The nanobody in this run covered a mostly helical patch on an Impact N-terminal domain-containing protein from Bacillota. The surface combined small and hydrophobic residues with polar and charged side chains, and a short loop lay along one edge. Every structure and binding outcome here was predicted by computer, and none was measured in an assay.

Target sequence: MNYKTIKNDGIFEEEIKKSRFICQLKRVDTEEEGRQFIAQIKKEHYKATHSCSAMIIGEHAEIKRSSDDGEPSGTAGVPMLTVLEKQGLTNVVAVVTRYFGGIKLGAGGLIRAYSGSVANALKENWSS

Starting nanobody: EVQLVESGGGLVQAGGSLRLSCVASGITDGDLNMAWYRQPPGNERDWVATIIGDRKLYADSVKGRFTVSRDNAKNTLYLQMNSLEPEDTATYYCWDIVDQIWGQGTLVTVSS

The two are predicted to dock like this:
């Protein structure tokens, strides 16, 4: 195996200033599988305010994608992708679904919430 | 393990400048992805600036006055603070995006 990925699919949920953030991690082998997972999550959580995503695909991490899904540019997808990238992962997709709780977090708060959701989901997946 | 140590805080007159440093140990991946926060006395911790990838982001209250930067070879994050005002008085913390770790803080006091 010439690359690093997650051992198991995973889920982590937390509340930050009344918003629910649900991070779901899935091992995928192709970009299409990653897109299908993102679409599945958006369909299941159709009432959520945002379902932001990041994925890294390929033995050499040659495909990297992210989406802010209506959050301000650069505040969700890029932070999520950065966590995956710096952990050396590939063949993985992360989706963080947010149910807005009525309190705005600002750009710094969003970066912290989305990056933290992925980081914590990875810690739960690897420590167990 | 990642540890963050801030320095460079102190007492400065309004209109003055300070440069804060945050040295990160235990980080081996080269590029720092980090942020500055501040906690004014009696208040919650507020976001100040972030450097992530090629992007620098600032809170509206510090735009044009503060500049975040990094030296990846020295594992050091910087915050250049110019045109300081009394409302900038706070304990300043660095925060690592990847490992979600805080430093212990450095106190900045801006006197009128």
């Amino acid at each position: 195996m010439n690359y690093k990925t997650i051992k198991n699919d995973g889920i982590f949920e937390e509340e930050i200033k009344k918003s629910r953030f649900i991070c779901q991690l899935k091992r995928v082998d192709t970009e299409e599988e990653g897109r299908q997972f993102i679409a599945q999550i958006k369909k299941e959580h159709y009432k959520a305010t945002h379902s932001c995503s990041a994925m890294i695909i390929g033995e050499h991490a040659e495909i990297k994608r992210s989406s802010d899904d209506g959050e301000p540019s650069g505040t969700a997808g890029v932070p999520m992708l950065t966590v995956l990238e710096k952990q050396g992962l590939t063949n993985v997709v992360a989706v963080v679904t947010r149910y807005f709780g009525g309190i705005k977090l600002g750009a710094g708060g969003l970066i912290r919430a989305y990056s933290g959701s992925v980081a914590n989901a990875l810690k739960e997946n690897w420590s167990s | 393990e990642v540890q963050l140590v801030e320095s460079g805080g102190g007492l400065v007159q309004a209109g003055g400048s300070l440069r804060l440093s945050c040295v990160a140990s235990g980080i081996t991946d080269g590029d720092l992805n980090m942020a500055w926060y501040r906690q004014p006395p009696g208040n919650e911790r507020d976001w100040v600036a972030t450097i992530i990838g090629d992007r620098k982001l600032y809170a509206d209250s510090v735009k044009g006055r503060f500049t975040v930067s990094r030296d990846n070879a020295k594992n050091t994050l910087y915050l250049q603070m110019n045109s300081l005002e009394p409302e900038d008085t706070a304990t300043y913390y660095c925060w690592d995006i990847v490992d979600q770790i805080w430093g212990q803080g450095t106190l900045v006091t801006v006197s009128s």

Residues are numbered sequentially along each chain, without an antibody numbering scheme. In the starting model, the binder's CDR1 met target T82 and K86, while CDR2 covered V78, P79, T82 and I111 and reached G74 in the loop. CDR3 touched K86, S115, G116 and A119, and framework residues met A107 and G108 and shared R112 with CDR3.

A script chose the substitutions. Each trial was built on, and compared with, the best design so far, called the parent sequence.

## Trial 1: positions 29 and 57

Changing D to N at position 29 in CDR1 and L to N at position 57 in CDR2 gave a predicted loss. N29 settled against target K86, which the aspartate had only grazed, but N57 gave up the leucine's light contact with target I111. A polar amide may be a poor neighbor for that hydrophobic residue, although the two effects could not be separated. The parent sequence was kept.

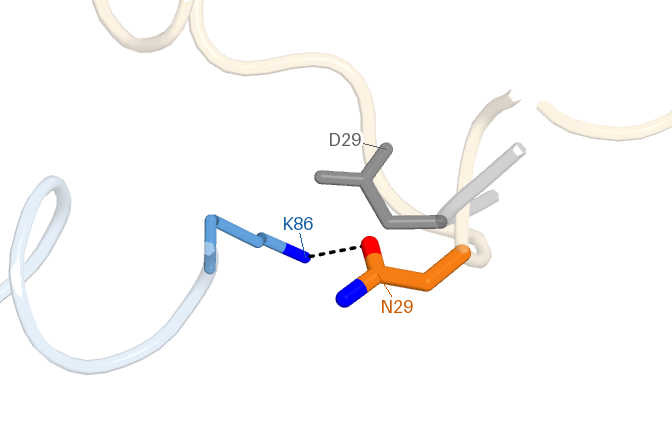
D to N at position 29 beside target K86, with the old side chain in gray, the new one in orange and the target in blue. Here and below, any dashes link polar atoms that lie close in one sampled model; the discussion ignores those that don't recur across predictions.

## Trial 2: positions 33 and 52

A large predicted loss followed N to F at position 33 in CDR1, paired with I to V at position 52 in CDR2. Binder N33 had rested on target T82, and I52 on V78, P79 and T82. The variant could not be placed reliably on the target, so there were no new contacts to interpret. Both substitutions were dropped.

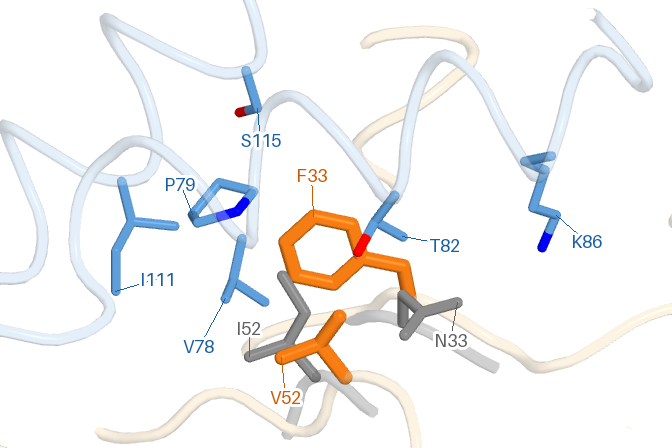
N to F at position 33 and I to V at position 52, with target residues including V78, P79 and T82.

## Trial 3: position 33

N to G at position 33 produced a predicted loss. Without a side chain, this position no longer held its contact with target T82. Binder I97 moved against target P79 and S115, but that apparently did not compensate, and the asparagine stayed.

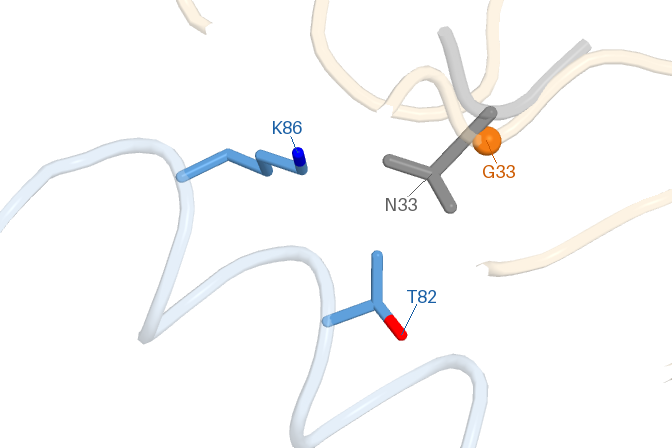
N to G at position 33, with target T82 and K86.

## Trial 4: position 50

With T to D at position 50 in CDR2, predicted binding was essentially unchanged. The threonine had packed against target I111, which the aspartate only brushed. Meanwhile, framework Y37 gained a hydrogen bond to target R112 and packing against R112 and G108, perhaps offsetting the cost. The parent sequence remained in place.

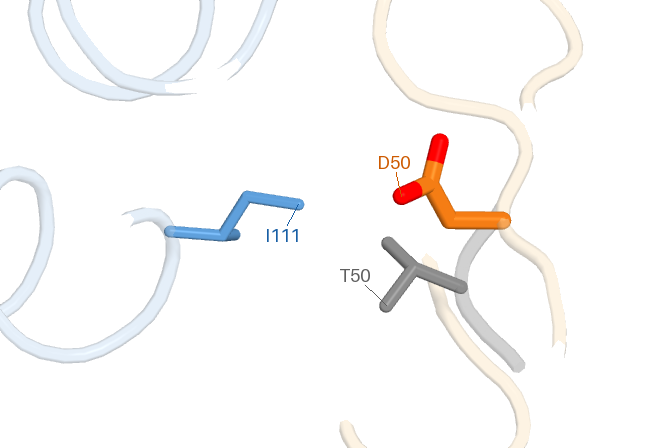
T to D at position 50, with target I111.

## Trial 5: position 97

Substituting I to F at position 97 in CDR3 led to a large predicted loss. The isoleucine had made light contact with target V83, I111 and S115, and with phenylalanine no dependable binding pose emerged. There may have been too little room for a rigid ring. I97 was retained.

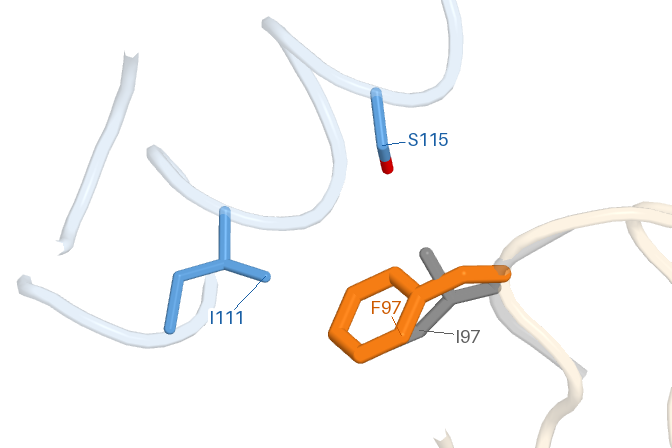
I to F at position 97, with target I111 and S115.

## Trial 6: position 33

N to K at position 33 brought a large predicted loss and was discarded. The model no longer settled on a trustworthy complex. Lysine is longer than the asparagine that had fitted against target T82, and it would bring a positive charge near target K86, so either size or charge could have been responsible.

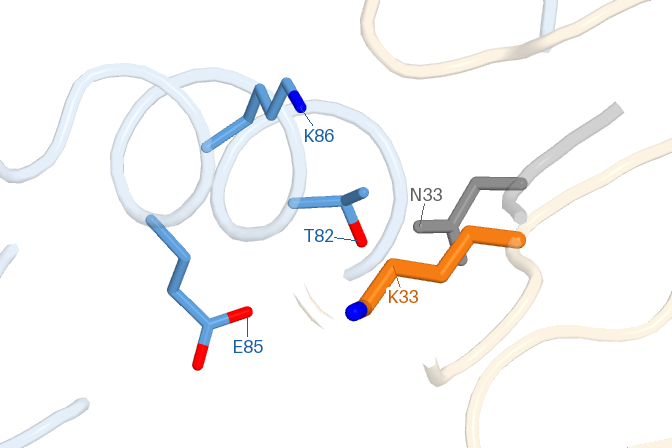
N to K at position 33, with target T82, E85 and K86.

## Trial 7: position 29

D to Y at position 29 delivered a predicted gain. Where the aspartate had hardly reached target K86, the tyrosine packed against it. Lysine has a long hydrocarbon stem below its charged tip, and an aromatic ring plausibly offered it a better surface. This design became the parent sequence.

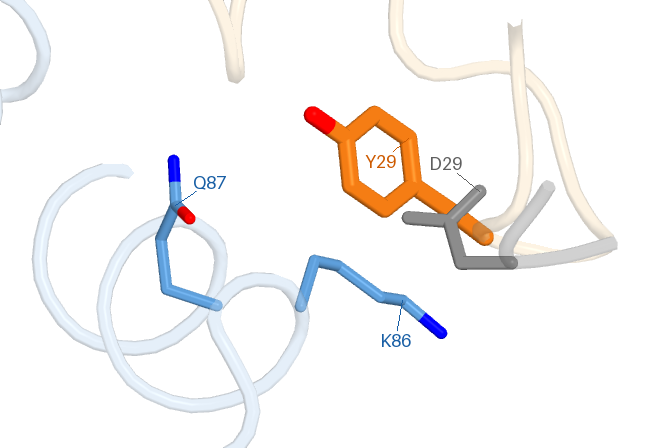
D to Y at position 29, with target K86 and Q87.

## Trial 8: positions 29 and 98

Together, Y to K at position 29 and V to L at position 98 in CDR3 caused a large predicted loss. L98 kept the valine's contact with target K86 and added Q87, but K29 made only glancing contact with K86. Binder D31 traded its salt bridge to K86 for a backbone hydrogen bond, and binder Q100 lost its hydrogen bond to target S115. Repulsion between the lysines may have contributed. Neither substitution was kept.

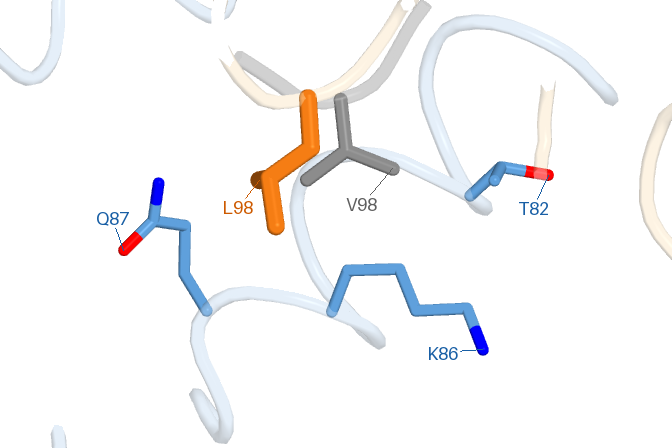
V to L at position 98, with target T82, K86 and Q87.

## Trial 9: position 31

The outcome of D to P at position 31 in CDR1 was a large predicted loss. The salt bridge to target K86 disappeared, leaving a backbone hydrogen bond. Proline cannot pair with lysine's charge and also restricts a loop's shape, either of which could have mattered. D31 stayed.

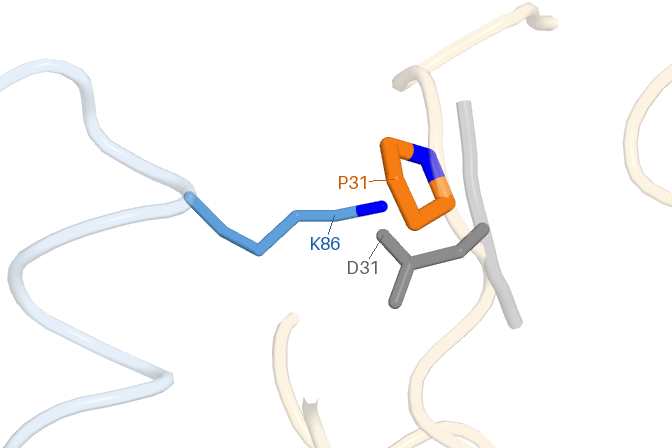
D to P at position 31, with target K86.

## Trial 10: position 29

Y to A at position 29 resulted in a predicted loss. Alanine scarcely reached target K86, and binder D31 again exchanged its salt bridge for a backbone hydrogen bond. The tyrosine, which was retained, may have helped position the lysine for its acidic partner.

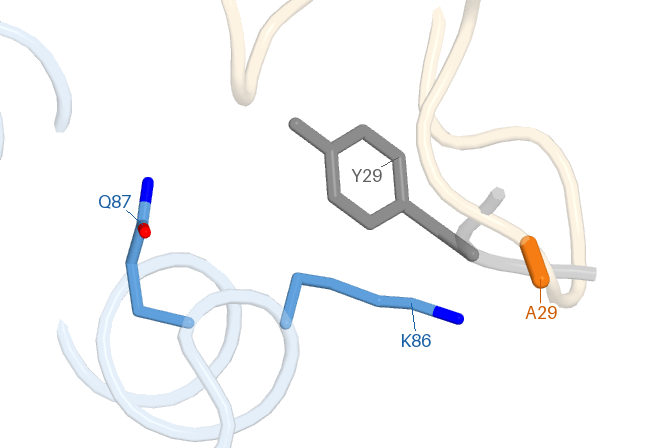
Y to A at position 29, with target K86 and Q87.

## Trial 11: positions 55 and 100

Combining R to S at position 55 in CDR2 with Q to V at position 100 in CDR3 gave a large predicted loss. In the parent sequence, R55 had skimmed target S73, while Q100 had hydrogen-bonded to S115 and lain against G116 and A119. Valine's side chain cannot make that bond, but the variant's placement was too uncertain to show what had changed. The pair was set aside.

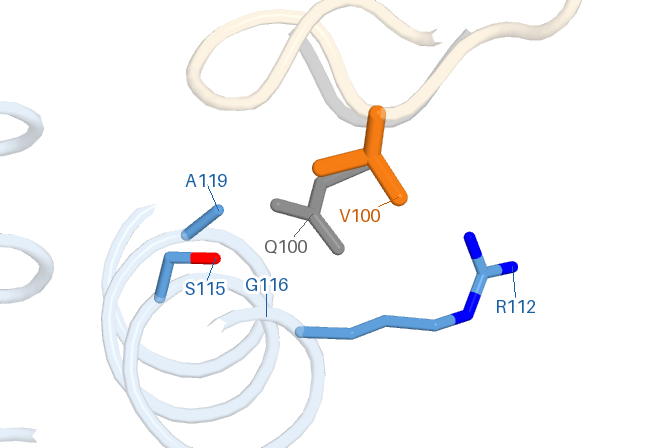
Q to V at position 100, with target R112, S115, G116 and A119.

## Trial 12: position 53

A predicted gain came from G to R at position 53 in CDR2. The glycine had made no lasting contact, whereas the arginine packed against target T82, hydrogen-bonded to it and formed a salt bridge with E85. Its length and charge appeared well suited to that acidic residue. Binder V98 and D99 also picked up contacts with target Q87, though T50 lost its packing on I111. R53 joined Y29 in the parent sequence.

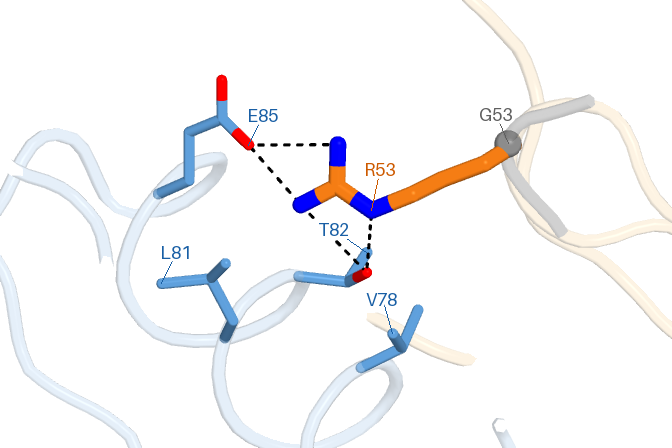
G to R at position 53, with target V78, L81, T82 and E85.

## Trial 13: position 29

Going from Y to F at position 29 meant a predicted loss. Phenylalanine lacks only the tyrosine's hydroxyl, yet it held no stable target contact, and the salt bridge from binder D31 to target K86 vanished. A ring alone was apparently insufficient, although the contacts did not reveal the hydroxyl's role. Y29 was kept.

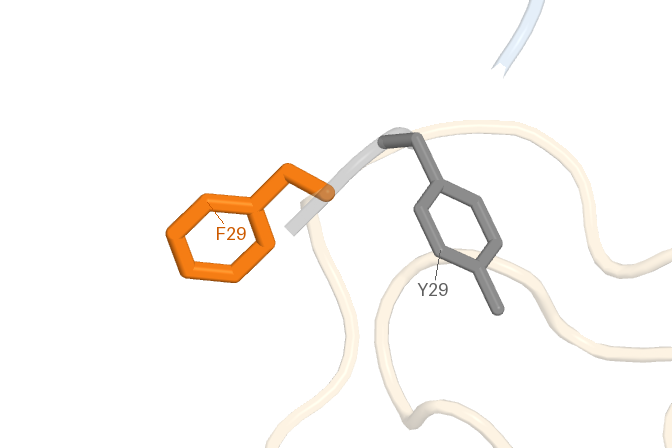
Y to F at position 29, with the old binder overlaid on the new pose and no target residue near enough to draw.

## Trial 14: position 52

On its own, I to V at position 52 registered a predicted loss. The shorter side chain stayed on target T82 but exchanged P79 for V78. Hydrogen bonds were reshuffled too: binder R55 switched from target G74 to S73, Y37 gained one to G108, and D99 lost its bond to Q87. Isoleucine probably filled this spot better, and it remained.

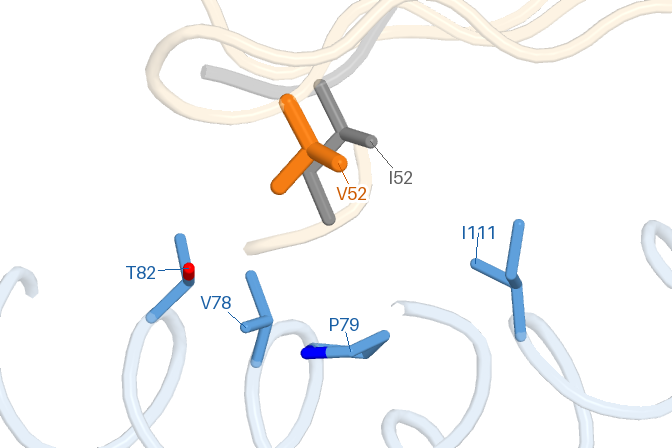
I to V at position 52, with target V78, P79, T82 and I111.

## Trial 15: position 53

R to H at position 53 yielded a predicted loss. Histidine preserved the hydrogen bond to target T82, but neither the packing there nor the salt bridge with E85. Since histidine is shorter and usually uncharged, this suggested that arginine's value lay in its reach and charge. R53 stayed.

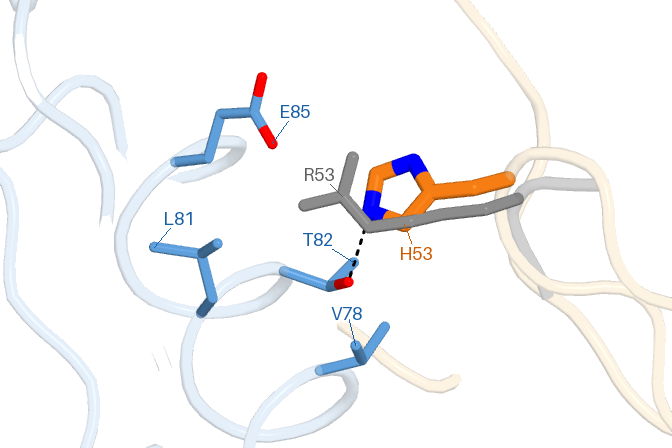
R to H at position 53, with target V78, L81, T82 and E85.

## Trial 16: position 33

For N to L at position 33, the result was a large predicted loss. Though close to asparagine in size, leucine only grazed target T82. Binder D31, R55 and D99 also lost their polar links to target K86, G74 and Q87, respectively. The site seemed to need polarity as well as a compact shape, and N33 was retained.

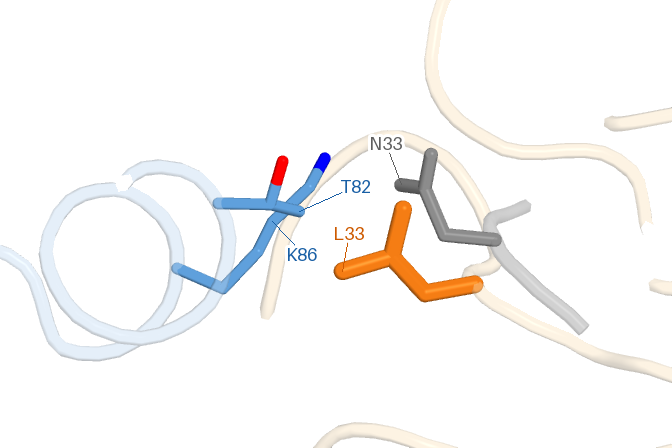
N to L at position 33, with target T82 and K86.

## Trial 17: positions 29 and 31

Y to I at position 29, made alongside D to N at position 31, gave a predicted loss. Both new residues barely met target K86, so the ring packing and the salt bridge went together. CDR3 also lost its contacts with target Q87 and its hydrogen bond to S115. Neither substitution could be singled out, and neither was carried forward.

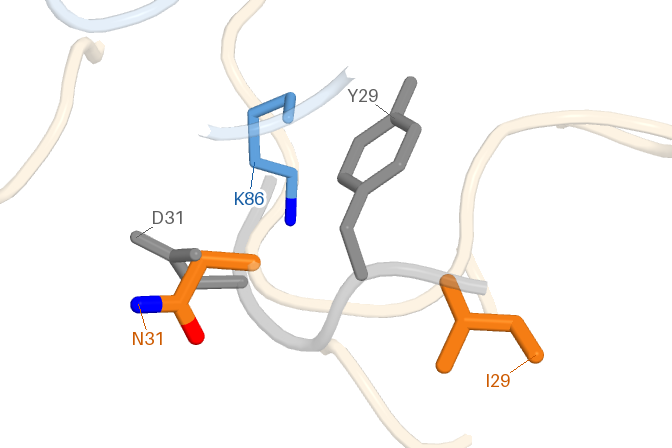
Y to I at position 29 and D to N at position 31, with target K86.

## Trial 18: positions 31 and 97

The pairing of D to V at position 31 and I to V at position 97 ended in a large predicted loss. V31 could not form the salt bridge to target K86, and V97 still brushed target V83 and S115 but no longer I111. Contacts with target G74 and Q87 also went. Losing the acid may have hurt again, but its effect was not isolated. The parent sequence stood.

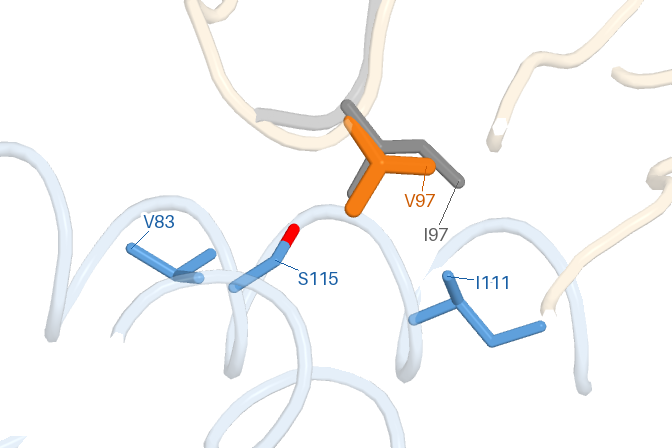
I to V at position 97, with target V83, I111 and S115.

## Trial 19: positions 57 and 99

L to F at position 57, together with D to E at position 99 in CDR3, produced a predicted gain. The leucine had only skimmed target I111, whereas the phenylalanine packed against both I111 and A107, and binder T50 regained its contact with I111. E99 gave up the aspartate's hydrogen bond to target Q87 and lightly touched K123. Better hydrophobic coverage is a plausible explanation, though neither substitution was tested alone. Both were carried forward.

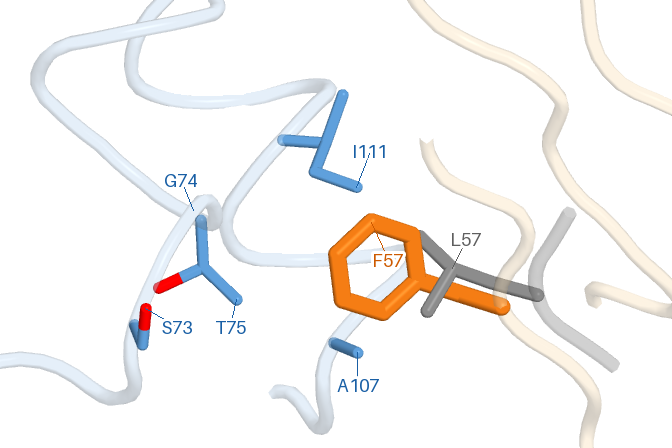
L to F at position 57, with target A107 and I111 and loop residues S73, G74 and T75.

## The resulting design and the target's preferences

The best design overall carried Y29, R53, F57 and E99. It showed a large predicted gain over the starting nanobody, and its interface was modelled with confidence.

Final nanobody: EVQLVESGGGLVQAGGSLRLSCVASGITYGDLNMAWYRQPPGNERDWVATIIRDRKFYADSVKGRFTVSRDNAKNTLYLQMNSLEPEDTATYYCWDIVEQIWGQGTLVTVSS

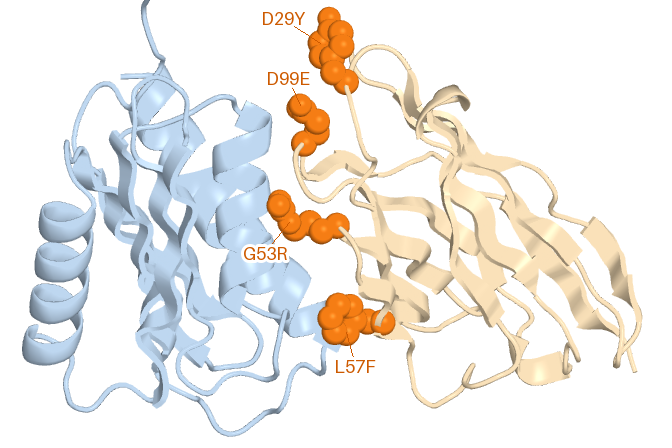
The final complex, with the target in pale blue, the binder in pale orange and the side chains that differ from the start as orange spheres.

The predictions favored hydrophobic cover for target A107 and I111, supplied by binder W47, T50 and F57, and isoleucine at position 52 against target V78 and P79. Target E85 was best served by a long, positive side chain at position 53, and T82 by the compact, polar N33. Binder W95 and W102 lay against target R112, V98 against K86, and Q100 hydrogen-bonded to S115. These tryptophans were never varied, and V98 and Q100 changed only in pairs, so their individual importance remained uncertain.

Near target K86, the predictions preferred tyrosine at position 29 and aspartate at position 31, although neither remained among the final model's main contacts. They argued against replacing N33 with glycine, lysine or leucine, shortening I52, putting phenylalanine at position 97, or removing the charge at position 31 or 53.